# A nanobody against a cyanobacterial plasmid stabilization protein

The target is a plasmid stabilization system protein from Cyanophyceae, possibly just one domain of it.

Target sequence: MAYRIEISSVAEAEADSAFLRLSQIISPSRASQWYAGLLQAIESLSQMPKGCPLARENEYFSQEIRQLLYGRGRNLYRILFTILE

The site is mostly helical, with acidic side chains (E12, D16, E43) among nonpolar and aromatic ones (F19, L20, Y35, L39, I42), beside loop residues I5 and I7. The binder, a nanobody, meets it through CDR2 and CDR3.

Starting nanobody: QVQLVESGGGSVQAGGSLRLSCAASGNTSSINVMGWFRQAPGKEREGVAALSTRSGRTYYADSVKGRFTVSLDNAKNTVYLQMNSLKPEDTALYYCAADGNGFGFILRLFLGADYWGQGTQVTVSA

This is the structural model for those sequences.
Amino acid sequence: MAYRIEISSVAEAEADSAFLRLSQIISPSRASQWYAGLLQAIESLSQMPKGCPLARENEYFSQEIRQLLYGRGRNLYRILFTILE
Amino acid sequence: QVQLVESGGGSVQAGGSLRLSCAASGNTSSINVMGWFRQAPGKEREGVAALSTRSGRTYYADSVKGRFTVSLDNAKNTVYLQMNSLKPEDTALYYCAADGNGFGFILRLFLGADYWGQGTQVTVSA
Repeated sequence: MAYRIEISSVAEAEADSAFLRLSQIISPSRASQWYAGLLQAIESLSQMPKGCPLARENEYFSQEIRQLLYGRGRNLYRILFTILE
Repeated sequence: QVQLVESGGGSVQAGGSLRLSCAASGNTSSINVMGWFRQAPGKEREGVAALSTRSGRTYYADSVKGRFTVSLDNAKNTVYLQMNSLKPEDTALYYCAADGNGFGFILRLFLGADYWGQGTQVTVSA
């Protein structure tokens, strides 16, 4: 069963801020590629999101918090999410 | 399919104000971001302002911050661009644009919108 993806407004703002930073510091072309990959990574969570490991933030919350890593090196980002059944 | 129709363009003197409207019709429930671009003669089209229809977050180009305000009337599926303190440099053809595939990521709109209006002319004289 595929899951429906919903993104918080905070996560949307953080992604836009990261895009702006990458566009200014590296290039608009690289930032566009980064953004496209981010969307693909987020969409992949509709399939088997329980395959992603628990995040350390999980110990502070009553619900499971998982993470998906996106990027490399200095541009590695953690996508934090929960699963609602 | 979504259709976008702009209105409200016209001529004003520098320092004046105009309010642009963009009415969306069709499958509007699929729209997550709406915004405005402009293109002056001989220049590339540029993003001006955008807003998430989901969260209400807004973005403004540096050249218009503090002078332009983007807003949404959900009941009418209409986005507005209030343009104050207009300068001759704001003279351009203004386009409404929308994106239904970006999950509300505002700046994705400026990478390539899914839907475009025909444009409305704004002319600011000295």

Numbering is sequential along each chain, and substitutions are always in the binder. Structures and outcomes alike are computed, with no assay behind them. The starting design is the first lead.

## CDR3 along the helices

Problem: With G104->L + F105->A, is the binder predicted to be less sticky?

Solution: Yes, less sticky, with no reliable pose. In CDR3, G104 grazes target E12, while F105 lies against target I7, E12, A15, Y35, L39 and I42. Losing the ring or crowding the glycine position could each be responsible.

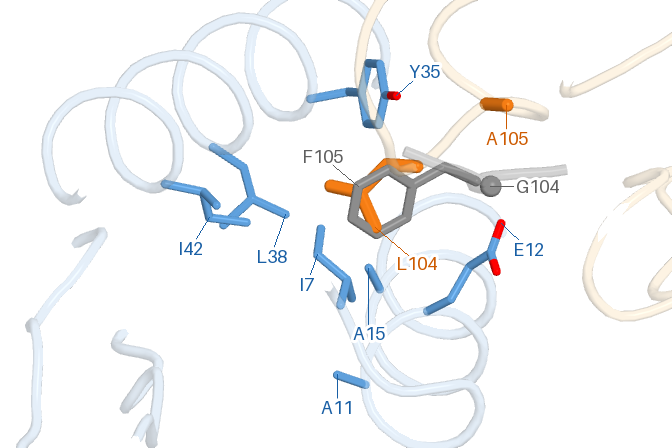
G104->L + F105->A near target I7, E12 and Y35, with old side chains gray, new ones orange and target residues blue. In every panel, a dashed line is a polar contact in that particular model; the discussion ignores those that don't recur across predictions.

Problem: Is modelled binding impaired by L111->I?

Solution: Not at all; it improves, making this the current lead. Both isomers touch target F19, S32 and Y35, and binder F105 loses contact with target I42, so the contacts leave the gain unexplained.

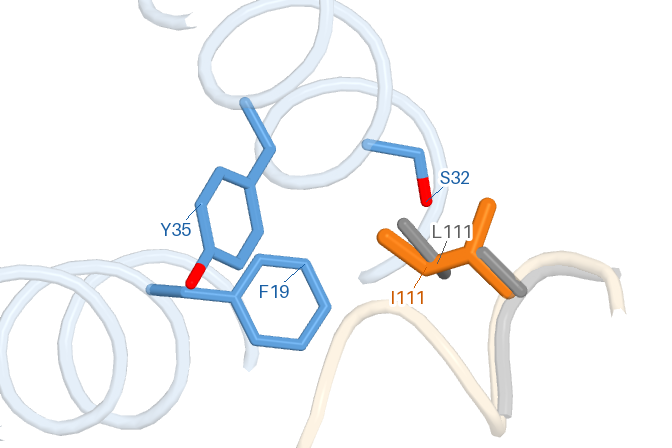
L111->I beside target F19, S32 and Y35.

Problem: Should R54->Y + F103->N + G104->T + I106->T hold the target more firmly than the current lead does?

Solution: No, far less firmly in the prediction, and the pose is uncertain. The mutant gives up CDR2 R54's salt bridge to target E12 and F103's ring against target I5, I7 and E43. It also alters residues 104 and 106, whose backbones hydrogen-bond to target E12 and D16. No single cause can be separated.

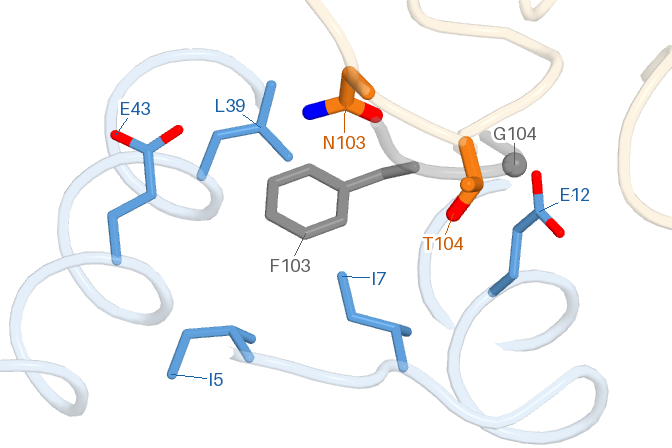
F103->N + G104->T near target I5, I7, E12 and E43.

Problem: Does G104->Q make the binder less sticky in the model?

Solution: Yes, and no dependable pose emerges. G104's backbone hydrogen-bonds to target E12; that close approach probably needs glycine's small size or flexibility.

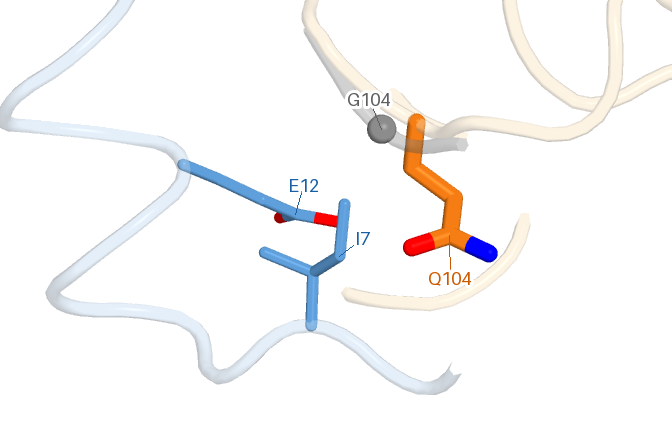
G104->Q beside target I7 and E12.

Problem: Is predicted binding impaired by I106->V + L107->G + I111->L?

Solution: Yes, impaired, leaving the placement unclear. The mutant reverses the earlier gain at 111 and strips away the leucine covering target D16 and F19. The lead's backbone bonds from 106 and 107 to target D16 may also suffer.

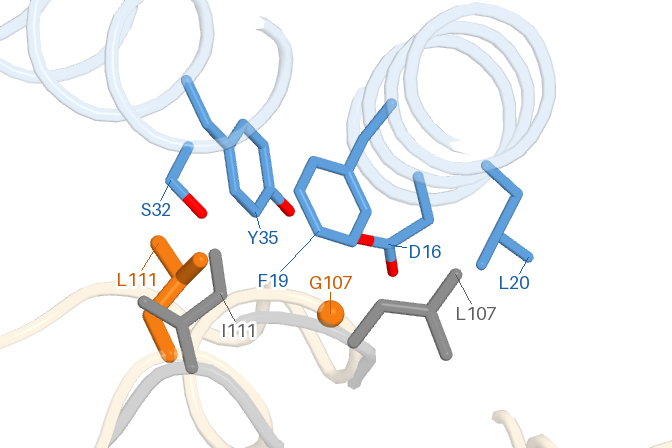
L107->G + I111->L near target D16, F19 and Y35.

Problem: Is F103->K expected to give a firmer hold?

Solution: No, a far weaker predicted hold, with no trustworthy pose. Lysine might pair with target E43, but it seems a poor replacement for a ring that also covers the nonpolar target I5 and I7.

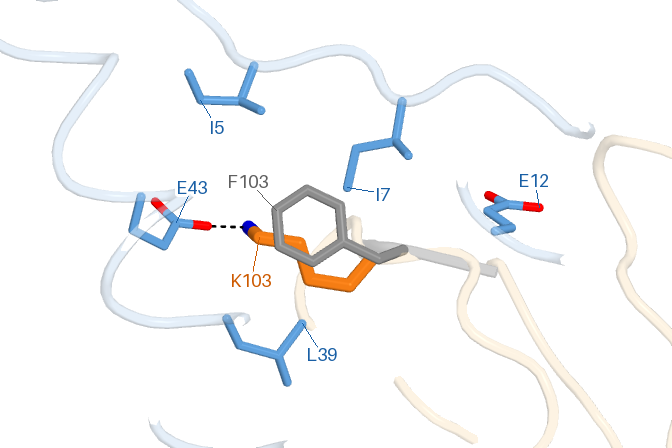
F103->K near target I5, I7 and E43.

Problem: With F103->M + G104->N + L107->I + R108->A, does predicted stickiness fall?

Solution: Yes, sharply, and the pose is unresolved. R108 only brushes the target, but the ring at 103, the glycine by target E12 and the leucine on target F19 all go too. Any could contribute.

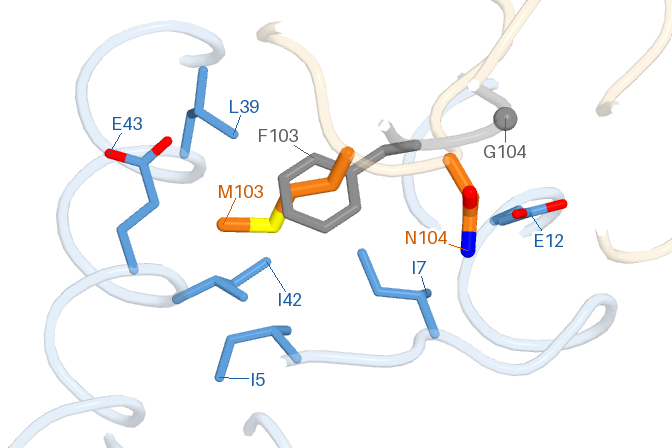
F103->M + G104->N near target I5, I7 and E12.

Problem: Does G100->A + R108->W impair modelled binding?

Solution: No, it enhances it, and both are kept. Where arginine skims target D16, Y35 and L39, tryptophan rests on target Y35, A36 and L39, plausibly burying more nonpolar surface. Position 100 has no lasting contact either way, though its effect is not isolated. Binder R57 replaces R54 in pairing with target E12.

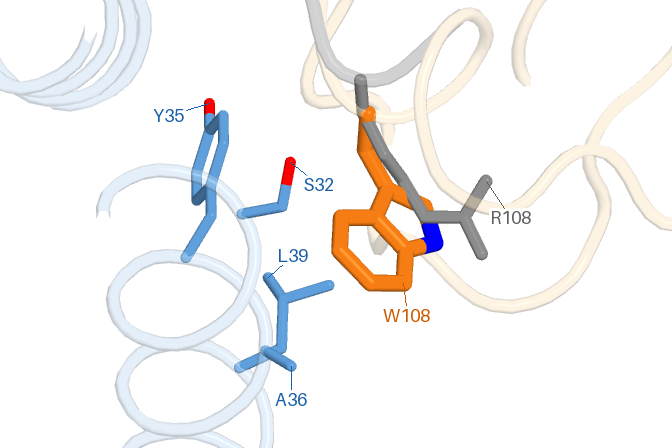
R108->W against target Y35, A36 and L39.

## The surroundings of target E12 and E43

Problem: Does F103->Y + I106->V + G112->K give a firmer predicted grip?

Solution: Yes, firmer, and all three carry forward. Tyrosine stays on target I5 and I7, leaves target I42 and hydrogen-bonds to target E43, a natural partner for its hydroxyl. Residue 106 still grazes target D16, and 112 makes no stable contact. Binder S55 gains a hydrogen bond to target E12. The credit cannot be divided.

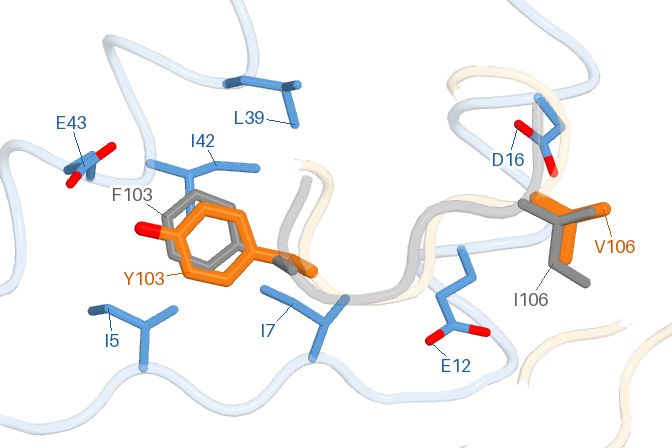
F103->Y + I106->V near target I5, I7, D16 and E43.

Problem: Is S55->D + Y103->F predicted to make the binder less sticky?

Solution: No, stickier; this becomes the current lead. In CDR2, residue 55 switches its hydrogen bond from target E12 to target S9, though aspartate sits near E12's like charge. F103 trades the bond to target E43 for contact with target I42. Binder R54 regains its bonds to target I7 and E12, and G104 bonds to target E12.

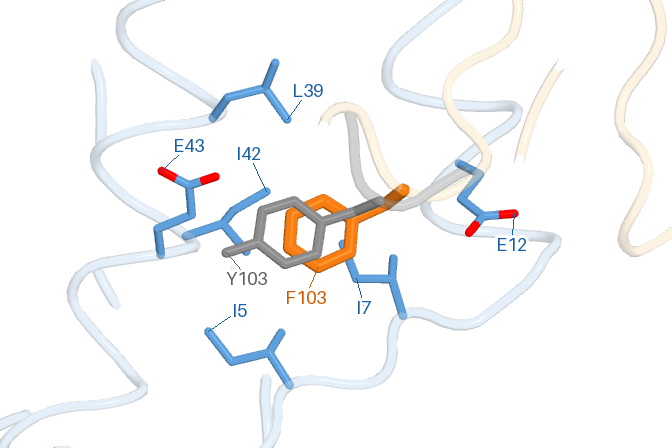
Y103->F near target I5, I7, I42 and E43.

Problem: Is computed binding impaired by D55->S?

Solution: Yes, impaired. Serine bonds to target E12 instead of S9, and the backbone bonds from binder G104 and V106 disappear. Aspartate therefore helps despite the nearby negative charge, perhaps by positioning the loops through target S9.

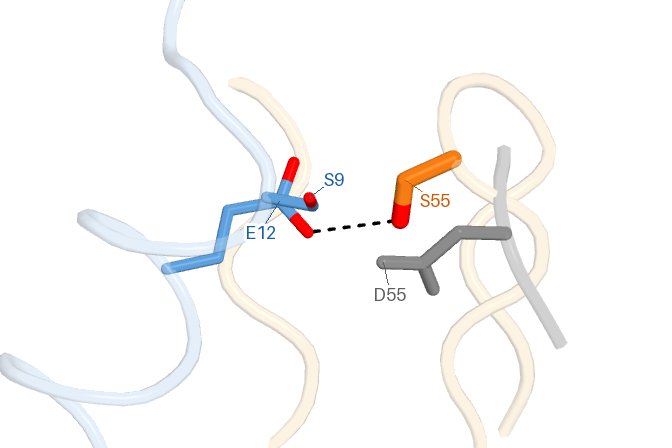
D55->S beside target S9 and E12.

## Across the CDR2 and CDR3 face

Problem: Should Y59->W bind more firmly than the current lead?

Solution: No, about as firmly in the model, so Y59 stays. This CDR2 tyrosine leans on target L20, which tryptophan only brushes, suggesting a peripheral contact.

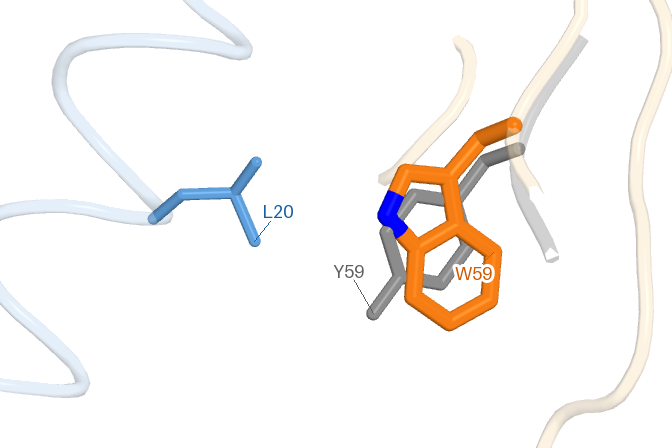
Y59->W beside target L20.

Problem: With F105->L, is the binder predicted to be less sticky?

Solution: Yes, much less, with no convincing pose. Leucine is still nonpolar, but probably cannot span the space the ring fills between target I7, A15, Y35 and L39.

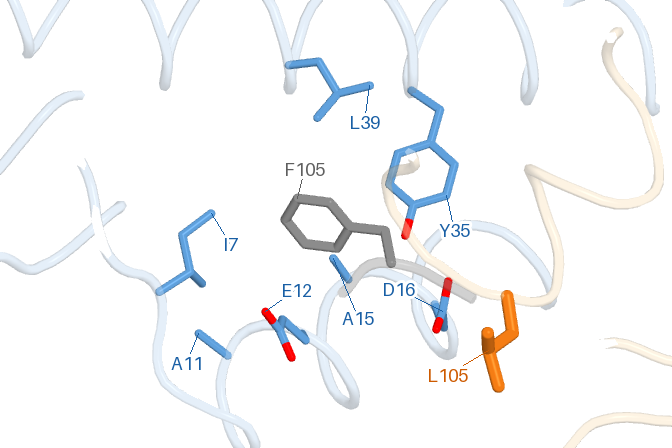
F105->L, laid onto the earlier design's pose, among target I7, A15, Y35 and L39.

Problem: Does N32->S + D55->S impair predicted binding?

Solution: Yes, severely. S55 touches target S9 but bonds to target E12, while binder R54 loses its bonds to target I7 and E12, and Y59 leaves target L20. Binder position 32, in CDR1, makes no steady contact, so why the loss exceeds that of D55->S alone is unclear.

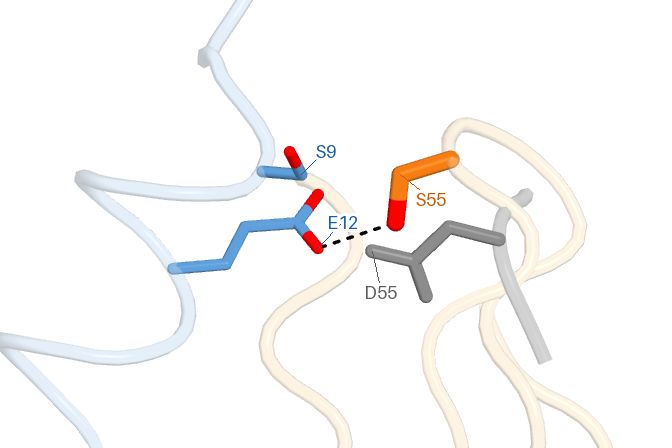
D55->S near target S9 and E12.

Problem: Is D55->S + W108->R + I111->F expected to hold the target more firmly?

Solution: No, far less firmly in the prediction. S55 only skims target S9 and E12, and arginine keeps target Y35 and L39 but misses A36. Phenylalanine meets the same target residues as isoleucine. D55->S is costly alone; the other shares are unknown.

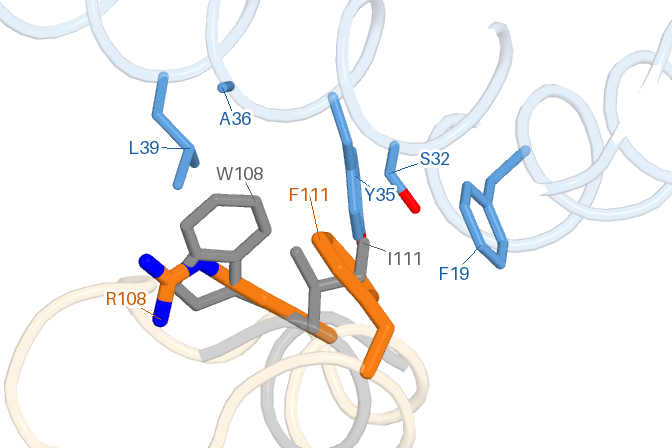
W108->R + I111->F near target F19, Y35, A36 and L39.

Problem: Does D55->K + W108->I + I111->Y lower modelled stickiness?

Solution: Yes, greatly. K55 takes over binder R54's bonds to target E12 and the I7 backbone, so its salt bridge is only a replacement, and the bond to target S9 is gone. I108 loses target A36, and Y111 shifts from target F19 to A36. Any of these may matter.

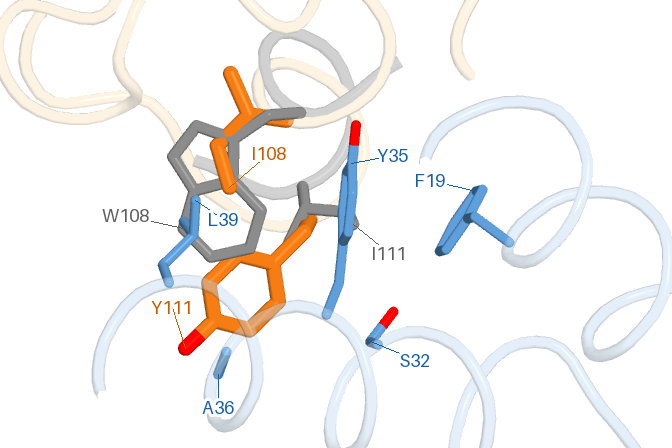
W108->I + I111->Y near target F19, Y35, A36 and L39.

Problem: Is predicted binding impaired by R57->H + F105->M?

Solution: Yes, heavily, and the pose is doubtful. Mostly neutral histidine is unlikely to reproduce R57's salt bridges to target E12 and D16, and methionine removes the central ring at 105. Either could suffice.

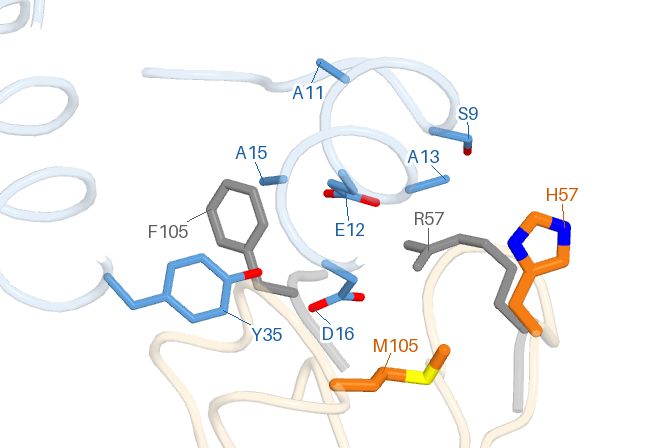
R57->H + F105->M near target E12, D16 and Y35.

Problem: Does N32->S + N101->S + F103->Y + V106->I give a firmer computed hold?

Solution: Yes, firmer, and all four are kept. Y103 bonds to target E43 while covering target I5 and I7, and I106 keeps the backbone bond to target D16. Residue 101 loses its faint touch on target L39 and E43, and binder S32 has no steady contact. Binder R54 and D55 add packing on target E12 and S9, respectively. No one substitution can claim the gain.

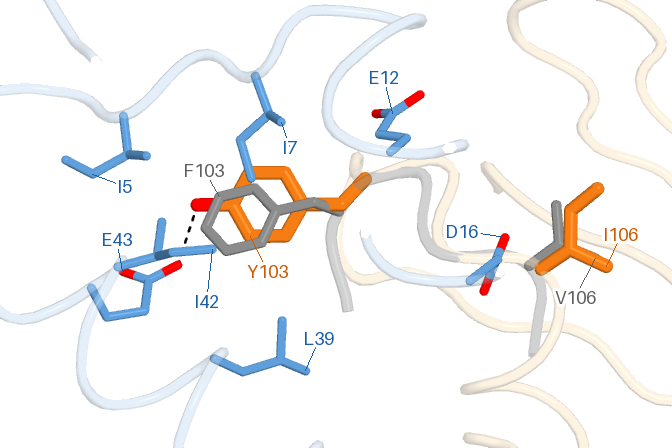
F103->Y + V106->I near target I5, I7, D16 and E43.

## What this target wants

That last mutant is the best overall, with a confidently modelled interface and far better predicted binding than the start. It carries N32->S + S55->D + G100->A + N101->S + F103->Y + R108->W + L111->I + G112->K.

Final nanobody: QVQLVESGGGSVQAGGSLRLSCAASGNTSSISVMGWFRQAPGKEREGVAALSTRDGRTYYADSVKGRFTVSLDNAKNTVYLQMNSLKPEDTALYYCAADASGYGFILWLFIKADYWGQGTQVTVSA

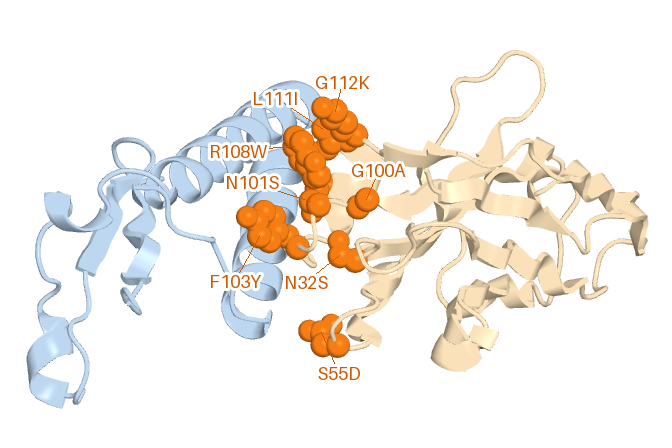
The final complex, target pale blue and binder pale orange, with side chains that differ from the start as orange spheres.

In CDR3, the predictions favor phenylalanine at 105, between the target's helices, and phenylalanine or tyrosine at 103, over target I5 and I7. They favor glycine at 104 and isoleucine at 111. W108 on target Y35, A36 and L39, and L107 on target F19 and L20, also appear useful, though neither is tested alone. Position 106 contributes through its backbone and accepts isoleucine or valine.

In CDR2, the predictions favor aspartate at 55, bonding to target S9, with arginines at 54 and 57 pairing with the target's E12 and, for R57, D16. Position 59 takes tyrosine or tryptophan.

They disfavor losing the ring at 103 or 105, adding a side chain at 104, and replacing D55, even with a residue whose charge looks better suited to target E12.